# Matching Side Chains to a Mixed Protein Surface: A Minibinder for SarZ

The target is the HTH-type transcriptional regulator SarZ from unclassified Betaproteobacteria, and the binder is a 90-residue helical minibinder. The chemical problem is variety in a small space. The target site offers greasy surface at Trp42, Ile44, Pro48 and Tyr51, positive charge at Lys50 and Arg55, and negative charge at Glu100. A good binder must give each patch a suitable partner without spoiling its neighbours.

Target sequence: MLDHQLCFAIYSANNSVVRVYQRELKKLGITYTQYLVLLVLWQIHEAPVKYIANRLKLDPGSLSPVLKRMQNSNLICKCRKKEDERSVIVKLTTRSIELEPAIAKIQEKVSCYTGLSNKEYESLRNSVMELLENLDQQNKLRRVA

Starting binder sequence: SKYDKLKEYIKRLAKRKGLPPRIQRILAEELSAFKNFLEDNEDEYSEKEGVKQFRTILKNFLAYQRKEYPSEALDEFEEEVMEEIRRELQ

Predicted starting complex, target first:
Amino acid sequence: MLDHQLCFAIYSANNSVVRVYQRELKKLGITYTQYLVLLVLWQIHEAPVKYIANRLKLDPGSLSPVLKRMQNSNLICKCRKKEDERSVIVKLTTRSIELEPAIAKIQEKVSCYTGLSNKEYESLRNSVMELLENLDQQNKLRRVA
Amino acid sequence: SKYDKLKEYIKRLAKRKGLPPRIQRILAEELSAFKNFLEDNEDEYSEKEGVKQFRTILKNFLAYQRKEYPSEALDEFEEEVMEEIRRELQ
């Protein structure tokens, strides 16, 4: 039965989370995937394209059009440093830095929508992260073997 | 690897300088992610380039954290880490 499957629970919960975030982020003119790119960069300001792709578990080809649209919207800039001609570096713009407070408010709003207490929220997050680690370990073992 | 050794040095120093536990945890997560990235892409990045990327990430991370948690411990931590990185680049 579909409703008893863990895989469906994760699939449908993710779809609902994305829809809620997208509704709020639309007010700022950014998509959910663009928001994830900003999450990678806010604390480190800049990173190689391949690093961002790795952190988001996306292939670089899937990320490239997202970054192009973000650059066109003045959310990031791309540059190639003289010392590393093989690497394209993505940097936050001033506009992206200035969006952080508004996005933090959206994060608080979405947190409230979950209806979870702080304890329930942390417990659920920990369970999901543990599942992710276990499955990522299995995927790594199959790649080596 | 050199990145694994550098990561462990930085983590140990952060604890020794008494950085807030939240900052220590976030720092460890970012260092591990960047170490794994560099190790997975050794063909594209020389060790010198990788260490320079580590330096840039750390400077930006610490500047971000300093905005809400200015402290002498954070300043001392940054000074010592940057000196170690300078030695690695020579």
């Amino acid at each position: 039965m579909l409703d008893h499957q863990l895989c469906f629970a994760i699939y449908s919960a993710n779809n609902s989370v994305v829809r809620v975030y997208q509704r709020e982020l639309k007010k700022l003119g950014i998509t959910y995937t663009q928001y994830l790119v900003l999450l990678v960069l806010w604390q480190i300001h800049e990173a190689p394209v391949k690093y961002i792709a790795n952190r988001l578990k996306l292939d670089p080809g899937s990320l490239s059009p997202v970054l192009k649209r973000m650059q066109n919207s003045n959310l990031i800039c791309k540059c190639r440093k003289k010392e590393d001609e093989r690497s394209v570096i993505v940097k936050l713009t001033t506009r992206s830095i200035e969006l952080e407070p508004a996005i933090a408010k959206i994060q608080e709003k979405v947190s409230c929508y979950t209806g979870l207490s702080n304890k329930e929220y942390e417990s659920l997050r920990n369970s999901v992260m543990e599942l992710l680690e276990n499955l990522d370990q299995q995927n790594k073992l199959r790649r080596v073997a | 690897s050199k990145y694994d050794k550098l990561k462990e040095y930085i983590k140990r120093l952060a604890k020794r300088k008494g950085l807030p536990p939240r900052i220590q945890r976030i720092l460890a997560e970012e260092l591990s992610a960047f170490k794994n990235f560099l190790e997975d892409n050794e063909d594209e990045y020389s060790e010198k380039e990788g260490v320079k990327q580590f330096r840039t990430i750390l400077k930006n991370f610490l500047a971000y954290q300093r905005k809400e948690y200015p402290s002498e411990a954070l300043d001392e931590f940054e000074e010592e880490v940057m000196e170690e990185i300078r030695r690695e680049l020579q």

Two stretches of the binder face the target: helix 2, with the loop after it, and helix 3. In the starting model, binder Glu30 pairs with target Arg55, binder Glu44 with target Lys50, and binder Phe37 covers target Pro48, Lys50 and Tyr51. Binder Tyr64 reaches target Trp42, Gln43 and Glu100.

Every structure and every effect described here comes from a prediction model, and none has been tested by experiment. Each design below is built on the current lead, the best design so far, and compared with it.

## E44K

The first design carries one mutation, E44K, in the loop after helix 2. It is predicted to bind much worse, so the starting design remains the current lead. Glu44 forms a salt bridge with target Lys50, and its backbone hydrogen-bonds to target Arg86. The model cannot place Lys44 reliably, so there are no new contacts to read. A likely reason is charge: lysine would set a positive group beside the positive Lys50, where glutamate had an attractive partner.

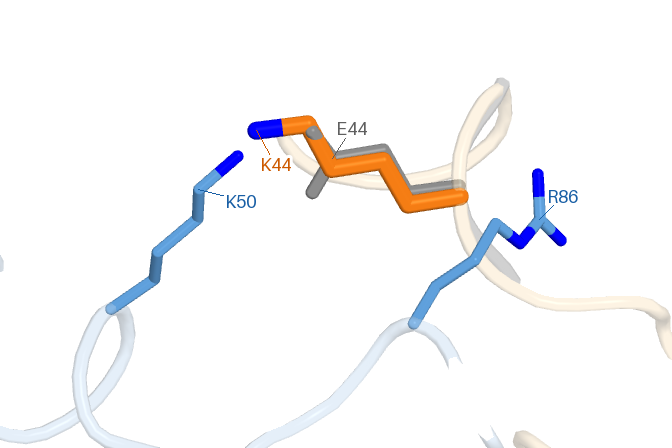
E44K laid onto the earlier design's pose, with the old side chain in gray, the new one in orange, and target residues Lys50 and Arg86 in blue. Here and below, any dashes link polar atoms that lie close in one sampled model; a bond that most other predictions lack is treated as absent in the text.

## Q53F

This design changes Gln53, in helix 3, to phenylalanine. It is expected to enhance affinity and becomes the current lead. Gln53 makes only marginal contact with target Pro48 and Ile89. Phe53 instead lies against target Pro48 and Tyr51, and binder Phe34 also gains contact with target Ile44. The probable benefit is that a large aromatic side chain suits this nonpolar surface better than a polar amide does.

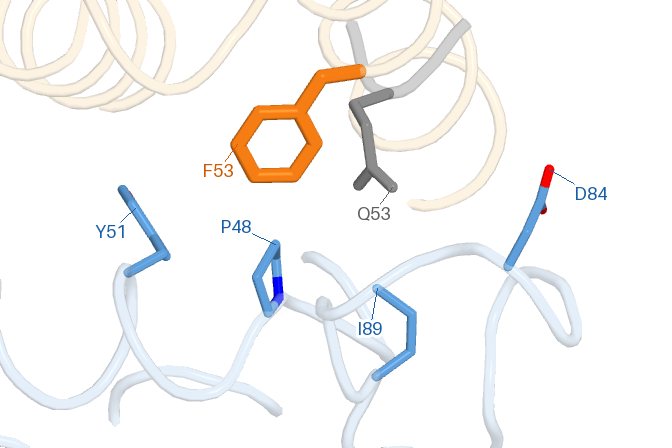
Q53F beside target residues Pro48, Tyr51, Asp84 and Ile89.

## A33M/Y64F/Q65R

Three mutations arrive together: A33M in helix 2, and Y64F and Q65R in helix 3. The combination is computed to be strongly unfavorable, and the lead stays as it was. In the lead, Ala33 touches target Tyr51 and Arg55, Tyr64 contacts target Trp42 and Gln43 and hydrogen-bonds to Glu100, and Gln65 hydrogen-bonds to target Gln43. The model gives no trustworthy position for any of the three replacements, so the loss cannot be assigned to one of them.

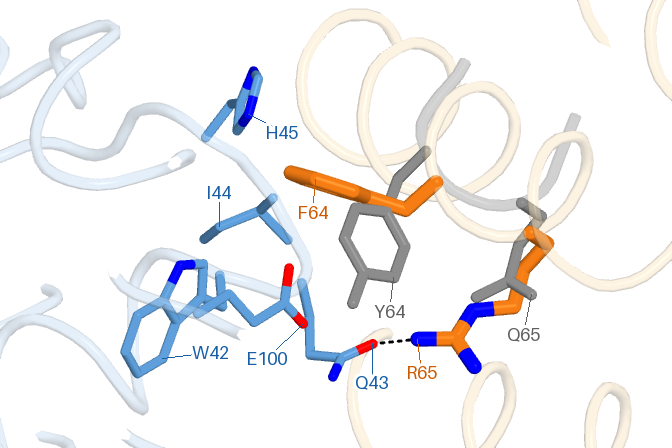
Y64F and Q65R near target residues Trp42, Gln43, Ile44, His45 and Glu100.

## Y64F

Here Y64F is made alone. It is expected to be a weaker binder, and the lead is kept. Phe64 still covers target Trp42 and Gln43, but the hydrogen bond to target Glu100 is gone, as is the packing against it. Binder Phe34 also loses target Ile44. Phenylalanine is tyrosine without its hydroxyl, so the drop plausibly reflects a charged Glu100 left without a polar partner.

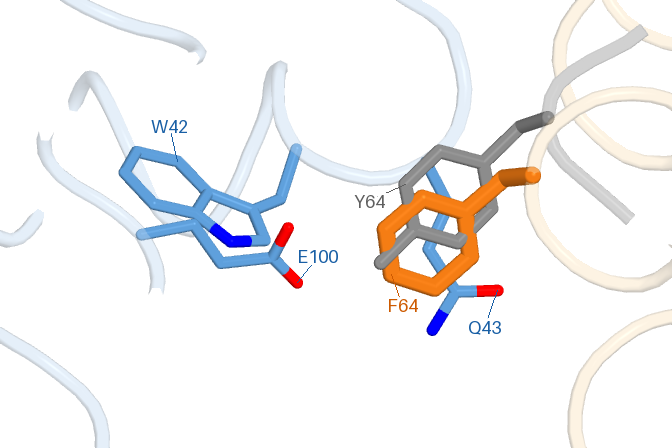
Y64F beside target residues Trp42, Gln43 and Glu100.

## F61I

The next mutation, F61I, swaps an aromatic residue in helix 3 for a smaller aliphatic one. Predicted affinity increases, and this design becomes the current lead. Phe61 rests on target Gln43 alone. Ile61 contacts both Gln43 and Ile44, with a hydrogen bond between its backbone and that of Gln43. Binder Ile26 also gains Gln43, while Phe34 gives up Ile44. The gain may come from a compact aliphatic side chain meeting the aliphatic Ile44.

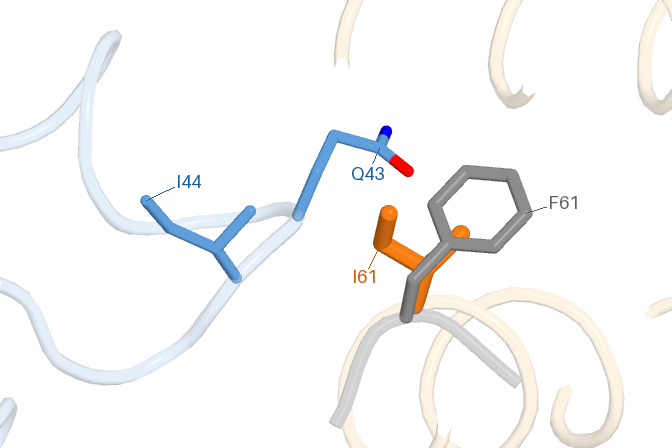
F61I beside target residues Gln43 and Ile44.

## E30R/N41D/Y45M

This design combines E30R in helix 2 with N41D and Y45M in the following loop. It is predicted to bind much worse and is not carried forward. In the lead, Glu30 forms a salt bridge with target Arg55 and touches Gln43, Asn41 hydrogen-bonds to target Lys50, and Tyr45 only grazes target Pro48. None of the new side chains is placed with confidence. Arginine at 30 would replace an attraction to Arg55 with a repulsion, which is a plausible contributor, but the three mutations are not separated here.

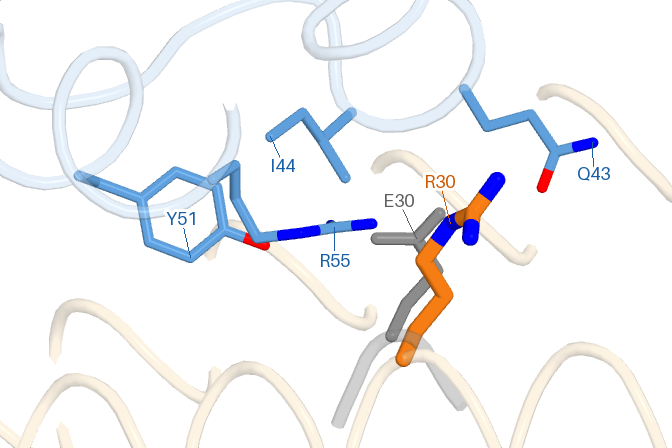
E30R near target residues Gln43, Ile44, Tyr51 and Arg55.

## Q24R

Q24R sits in helix 2, at a position with no lasting contact with the target. Even so, predicted affinity decreases sharply, and the lead is unchanged. Arg24 finds no stable partner either. Elsewhere the changes are mixed: binder Phe37 gains target Asn54, Glu44 gains packing on Lys50 and Phe53 gains Tyr51, while Phe34 loses Tyr51 and Phe53 loses Ile89. These contacts do not explain so large a drop.

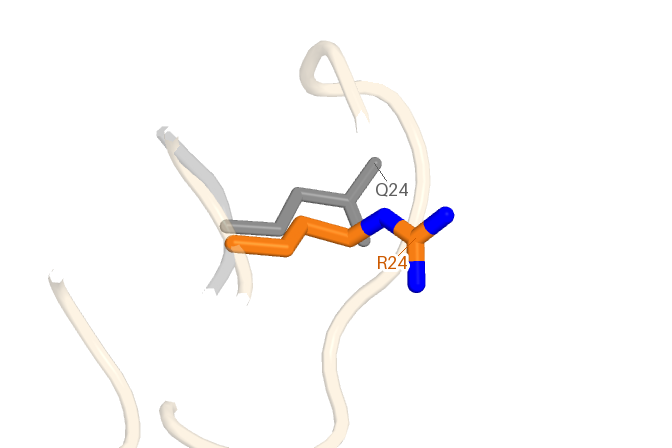
Q24R, with no target residue close enough to be drawn.

## A33G

A33G removes a single methyl group from helix 2. The design is expected to be a weaker binder, and the lead stands. Ala33 packs against target Arg55, whereas Gly33 has only a faint contact with target Tyr51. The simplest inference is that glycine, having no side chain, leaves this close approach unfilled.

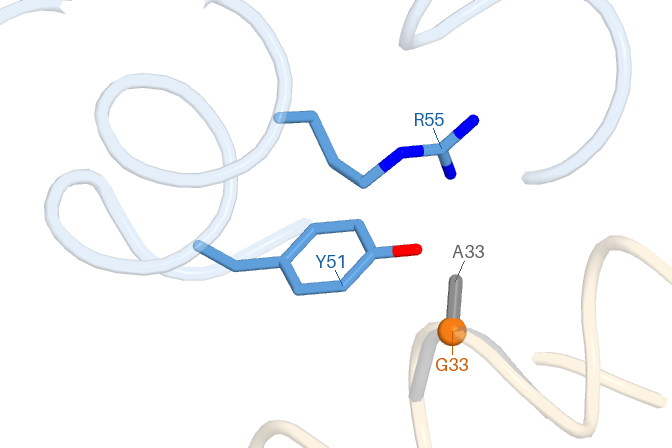
A33G beside target residues Tyr51 and Arg55.

## N41A

N41A trims a polar loop residue to alanine. Predicted affinity is essentially unchanged, so the mutation is not adopted. Asn41 hydrogen-bonds to target Lys50 and packs on it; Ala41 does neither. Binder Phe34 picks up target Pro48. The contact between Asn41 and Lys50 therefore seems to add little, or its loss is offset elsewhere.

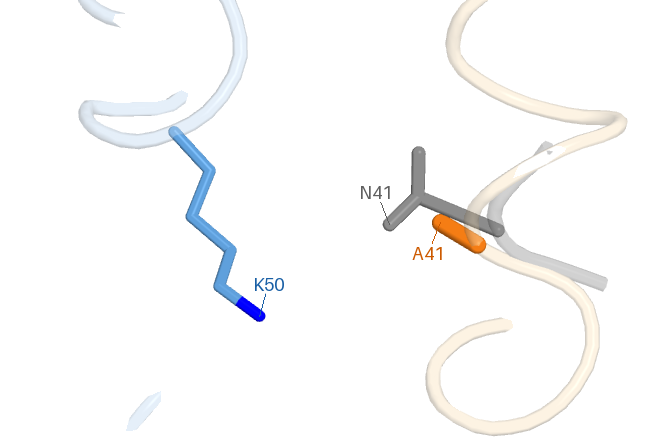
N41A beside target residue Lys50.

## Y45E

Y45E places a negative charge in the loop after helix 2. It is computed to be strongly unfavorable, and the lead does not change. Tyr45 has only a slight contact with target Pro48, and Glu45 has no lasting one. Some contacts appear: binder Glu30 hydrogen-bonds to target Tyr51, Asp40 hydrogen-bonds to Asn54, and Phe37 packs on Asn54. Others vanish: Phe34 leaves Tyr51, Asn41 leaves Lys50, and Glu44 loses its salt bridge with Lys50. That lost ion pair may account for part of the decline.

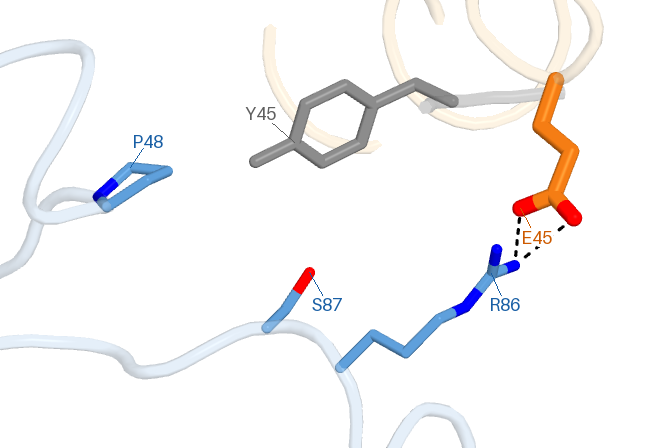
Y45E near target residues Pro48, Arg86 and Ser87.

## F37Q/N41R/Q65T

This design joins F37Q in helix 2, N41R in the loop and Q65T in helix 3. It is expected to reduce affinity greatly, and the lead is retained. Phe37 covers target Pro48, Lys50 and Tyr51, Asn41 contacts Lys50, and Gln65 hydrogen-bonds to target Gln43. The replacements have no reliable modelled positions. Exchanging an aromatic side chain for a polar one at 37 could well be costly, but the other two mutations may share the blame.

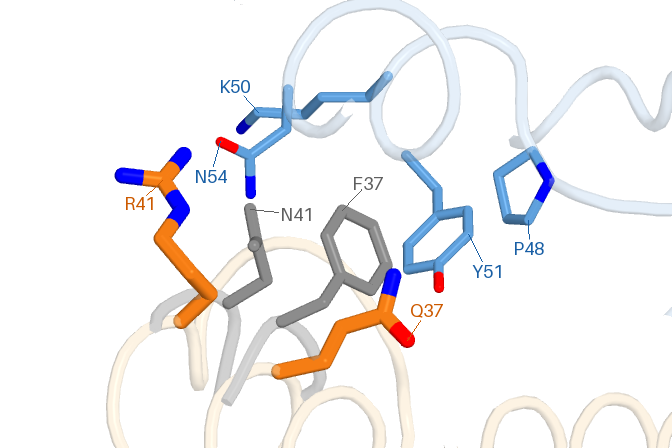
F37Q and N41R laid onto the earlier design's pose, near target residues Pro48, Lys50, Tyr51 and Asn54.

## I26T/K52E/N60K

I26T, in helix 2, is paired with K52E and N60K in helix 3. The design is predicted to bind much worse, and the lead remains. Thr26 keeps only a trace of Ile26's contact with target Gln43. Position 52 has no steady partner before or after. Asn60's side chain hydrogen-bonds to the backbone of target Ile44 and packs on Ile44 and His45; Lys60 loses that bond and packs on Ile44 and Glu46. Binder Asn41 also leaves Lys50, and Phe53 leaves Ile89, while binder Glu29 gains a salt bridge with target Arg125. Phe37 gains Asn54, and Glu44 gains packing on Lys50. The missing hydrogen bond at 60 is a plausible factor, not an isolated one.

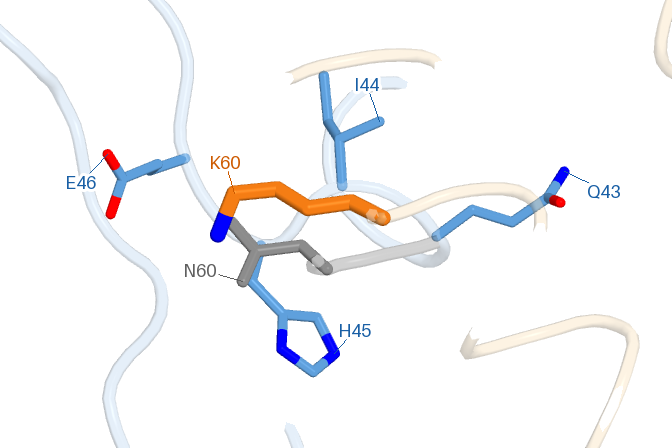
N60K near target residues Gln43, Ile44, His45 and Glu46.

## F34Y/Y64E/Q65T

F34Y in helix 2 is combined with Y64E and Q65T in helix 3. Predicted affinity decreases by a wide margin, and the lead is kept. Tyr34 preserves the packing on target Tyr51. Glu64 gives up target Trp42 and Gln43, turns to His45, and lies near Glu100, which has the same charge. Thr65 loses the hydrogen bond to target Gln43. Repulsion between the two glutamates is a reasonable partial explanation, though the loss at 65 comes with it.

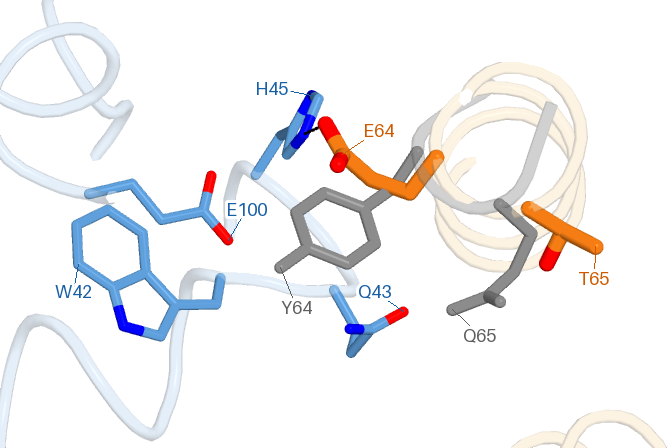
Y64E and Q65T near target residues Trp42, Gln43, His45 and Glu100.

## Y45M/I57M/Y64K

This design brings together Y45M in the loop and I57M and Y64K in helix 3. It is expected to be a stronger binder and becomes the current lead. Met45 packs on target Pro48, which Tyr45 hardly reached, and Met57 keeps Ile57's contact with target Ile44. Lys64 forms a salt bridge with target Glu100, hydrogen-bonds through its side chain to the backbone of Trp42, and still packs on Gln43.

Elsewhere, binder Glu30 gains Ile44, Phe37 gains Asn54, and Asp40 forms a salt bridge with target Lys140. Phe34 loses Tyr51, and Asn41 loses Lys50. Opposite charges at 64 and 100 make chemical sense, but the improvement belongs to the trio.

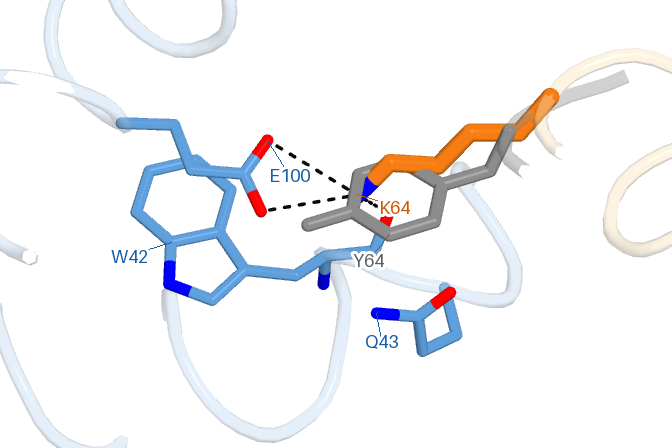
Y64K beside target residues Trp42, Gln43 and Glu100.

## F34V

F34V shortens a side chain in helix 2. The mutation is computed to be unfavorable, and the lead is unchanged. Locally this is surprising, because Phe34 now makes only slight contact with target Tyr51, while Val34 packs on it. Asn41 also regains its hydrogen bond to Lys50, and binder Glu49 no longer sits near the like-charged target Asp84. Against that, Glu30 loses Ile44 and Met45 loses Pro48. Those distant losses may matter, but the contact at 34 itself does not explain the result.

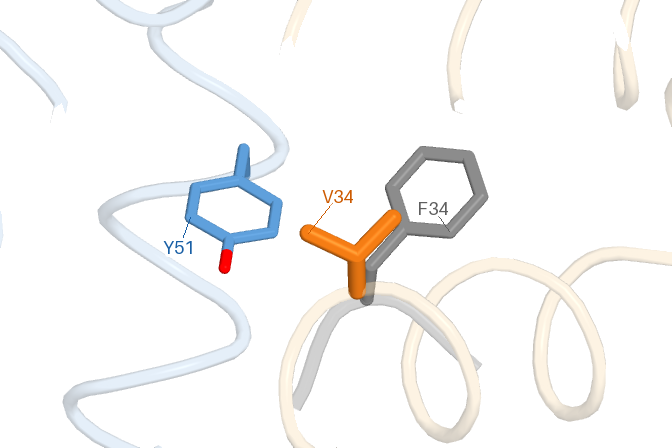
F34V beside target residue Tyr51.

## I61V

I61V removes one carbon from the helix 3 residue introduced earlier. The design is predicted to bind worse and is set aside. Ile61 packs on target Ile44, while Val61 only skims Gln43 and Ile44. Phe34 gains Ile44 and Tyr51, and Asn41 regains its hydrogen bond to Lys50, but Glu30 loses Ile44, Asp40 loses its salt bridge with Lys140, and Met45 loses Pro48. Valine is probably a little too short to fill the space beside Ile44.

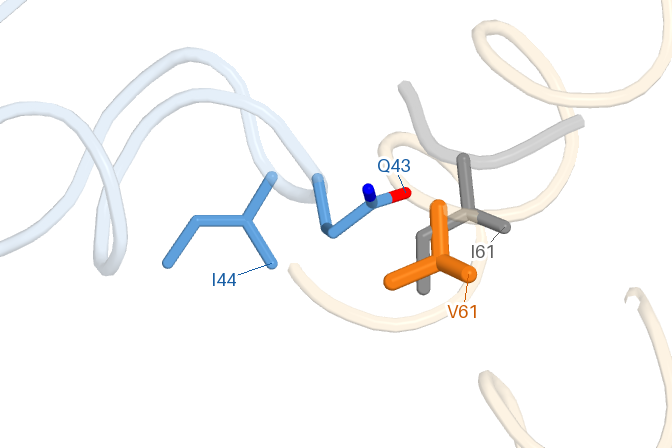
I61V beside target residues Gln43 and Ile44.

## A33G in the new lead

A33G is now made on the updated lead. Once more it is expected to reduce affinity, and the lead stays. Ala33's packing on target Arg55 fades to weak contact with Tyr51 and Arg55. Binder Phe34 gains Ile44 and Tyr51, but Glu30 loses Ile44, Met45 loses Pro48, and Glu49 loses a hydrogen bond to target Ser87. As before, the missing methyl group is the likeliest cause.

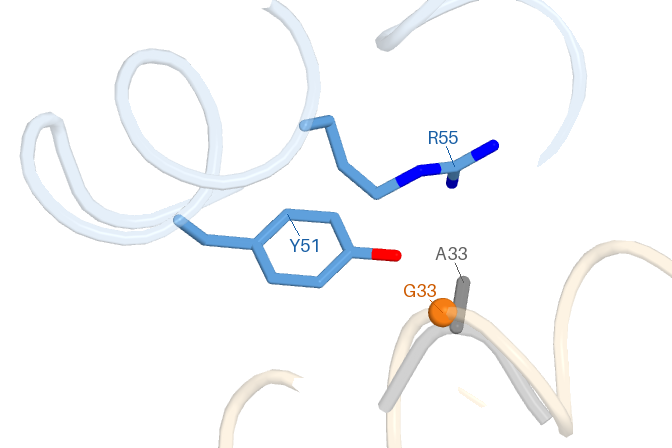
A33G, made on the later lead, beside target residues Tyr51 and Arg55.

## K17Y/F37Y/D40E

The last design combines K17Y in helix 1 with F37Y and D40E in helix 2. It is predicted to bind much worse, so the lead survives. Position 17 has no steady contact in either version, and Tyr37 keeps Phe37's packing on target Lys50, Tyr51 and Asn54. Asp40 hydrogen-bonds to target Asn54 and forms a salt bridge with Lys140; Glu40 only packs on Asn54. Further off, Glu49 loses Ser87 and comes near the like-charged target Glu85 instead of Asp84, and Lys64 loses its bond to the Trp42 backbone. The lost salt bridge at 40 may contribute, but the mutations are not tested apart.

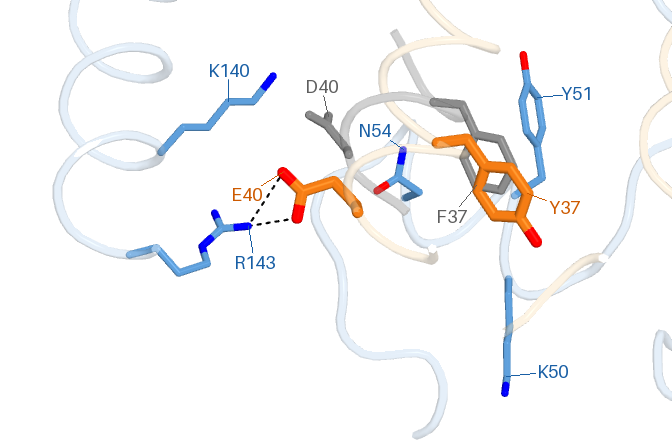
F37Y and D40E near target residues Lys50, Tyr51, Asn54, Lys140 and Arg143.

## The final design

The best design overall is the one that introduced Y45M/I57M/Y64K on top of Q53F and F61I. Against the starting design, its predicted affinity is far higher.

Final binder sequence: SKYDKLKEYIKRLAKRKGLPPRIQRILAEELSAFKNFLEDNEDEMSEKEGVKFFRTMLKNILAKQRKEYPSEALDEFEEEVMEEIRRELQ

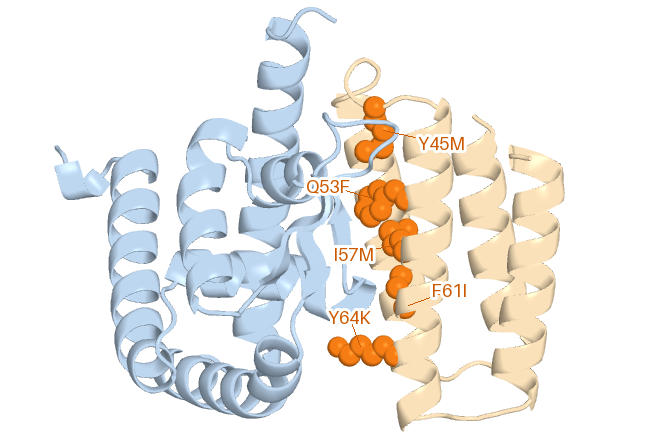
The whole final complex, with the target in pale blue, the binder in pale orange, and the side chains that differ from the start as orange spheres.

## What this target wants from a binder

The predictions favor a nonpolar centre ringed by well-matched charges. In the centre, position 53 favors phenylalanine over glutamine, against target Pro48 and Tyr51. Position 61 favors isoleucine, with phenylalanine and valine both predicted to be worse beside Ile44. Position 33 favors alanine over glycine in both leads where the swap is made. Position 34 favors phenylalanine over valine, for reasons the contacts leave unclear. Methionine at 45 and 57 is supported only as part of a successful trio, while glutamate at 45 is clearly disfavored.

Around the centre, charge should oppose charge. Position 44 favors glutamate facing target Lys50, and lysine there is strongly disfavored. Position 64 needs a side chain that can satisfy target Glu100: tyrosine is predicted to beat phenylalanine, lysine appears in the best design, and glutamate appears only in a poor combination. Glu30 facing Arg55 and Asp40 facing Lys140 follow the same logic, though their replacements are tested only in groups.

Some positions call for caution. Phe37, Asn60 and Gln65 make sensible contacts and are best kept, but no single mutation isolates their value. Asn41 appears tolerant of alanine. Q24R is a reminder that a residue without target contacts can still matter in the predictions. Above all, avoid placing like charges together, trimming side chains that fill the centre, and crediting one mutation with the result of several.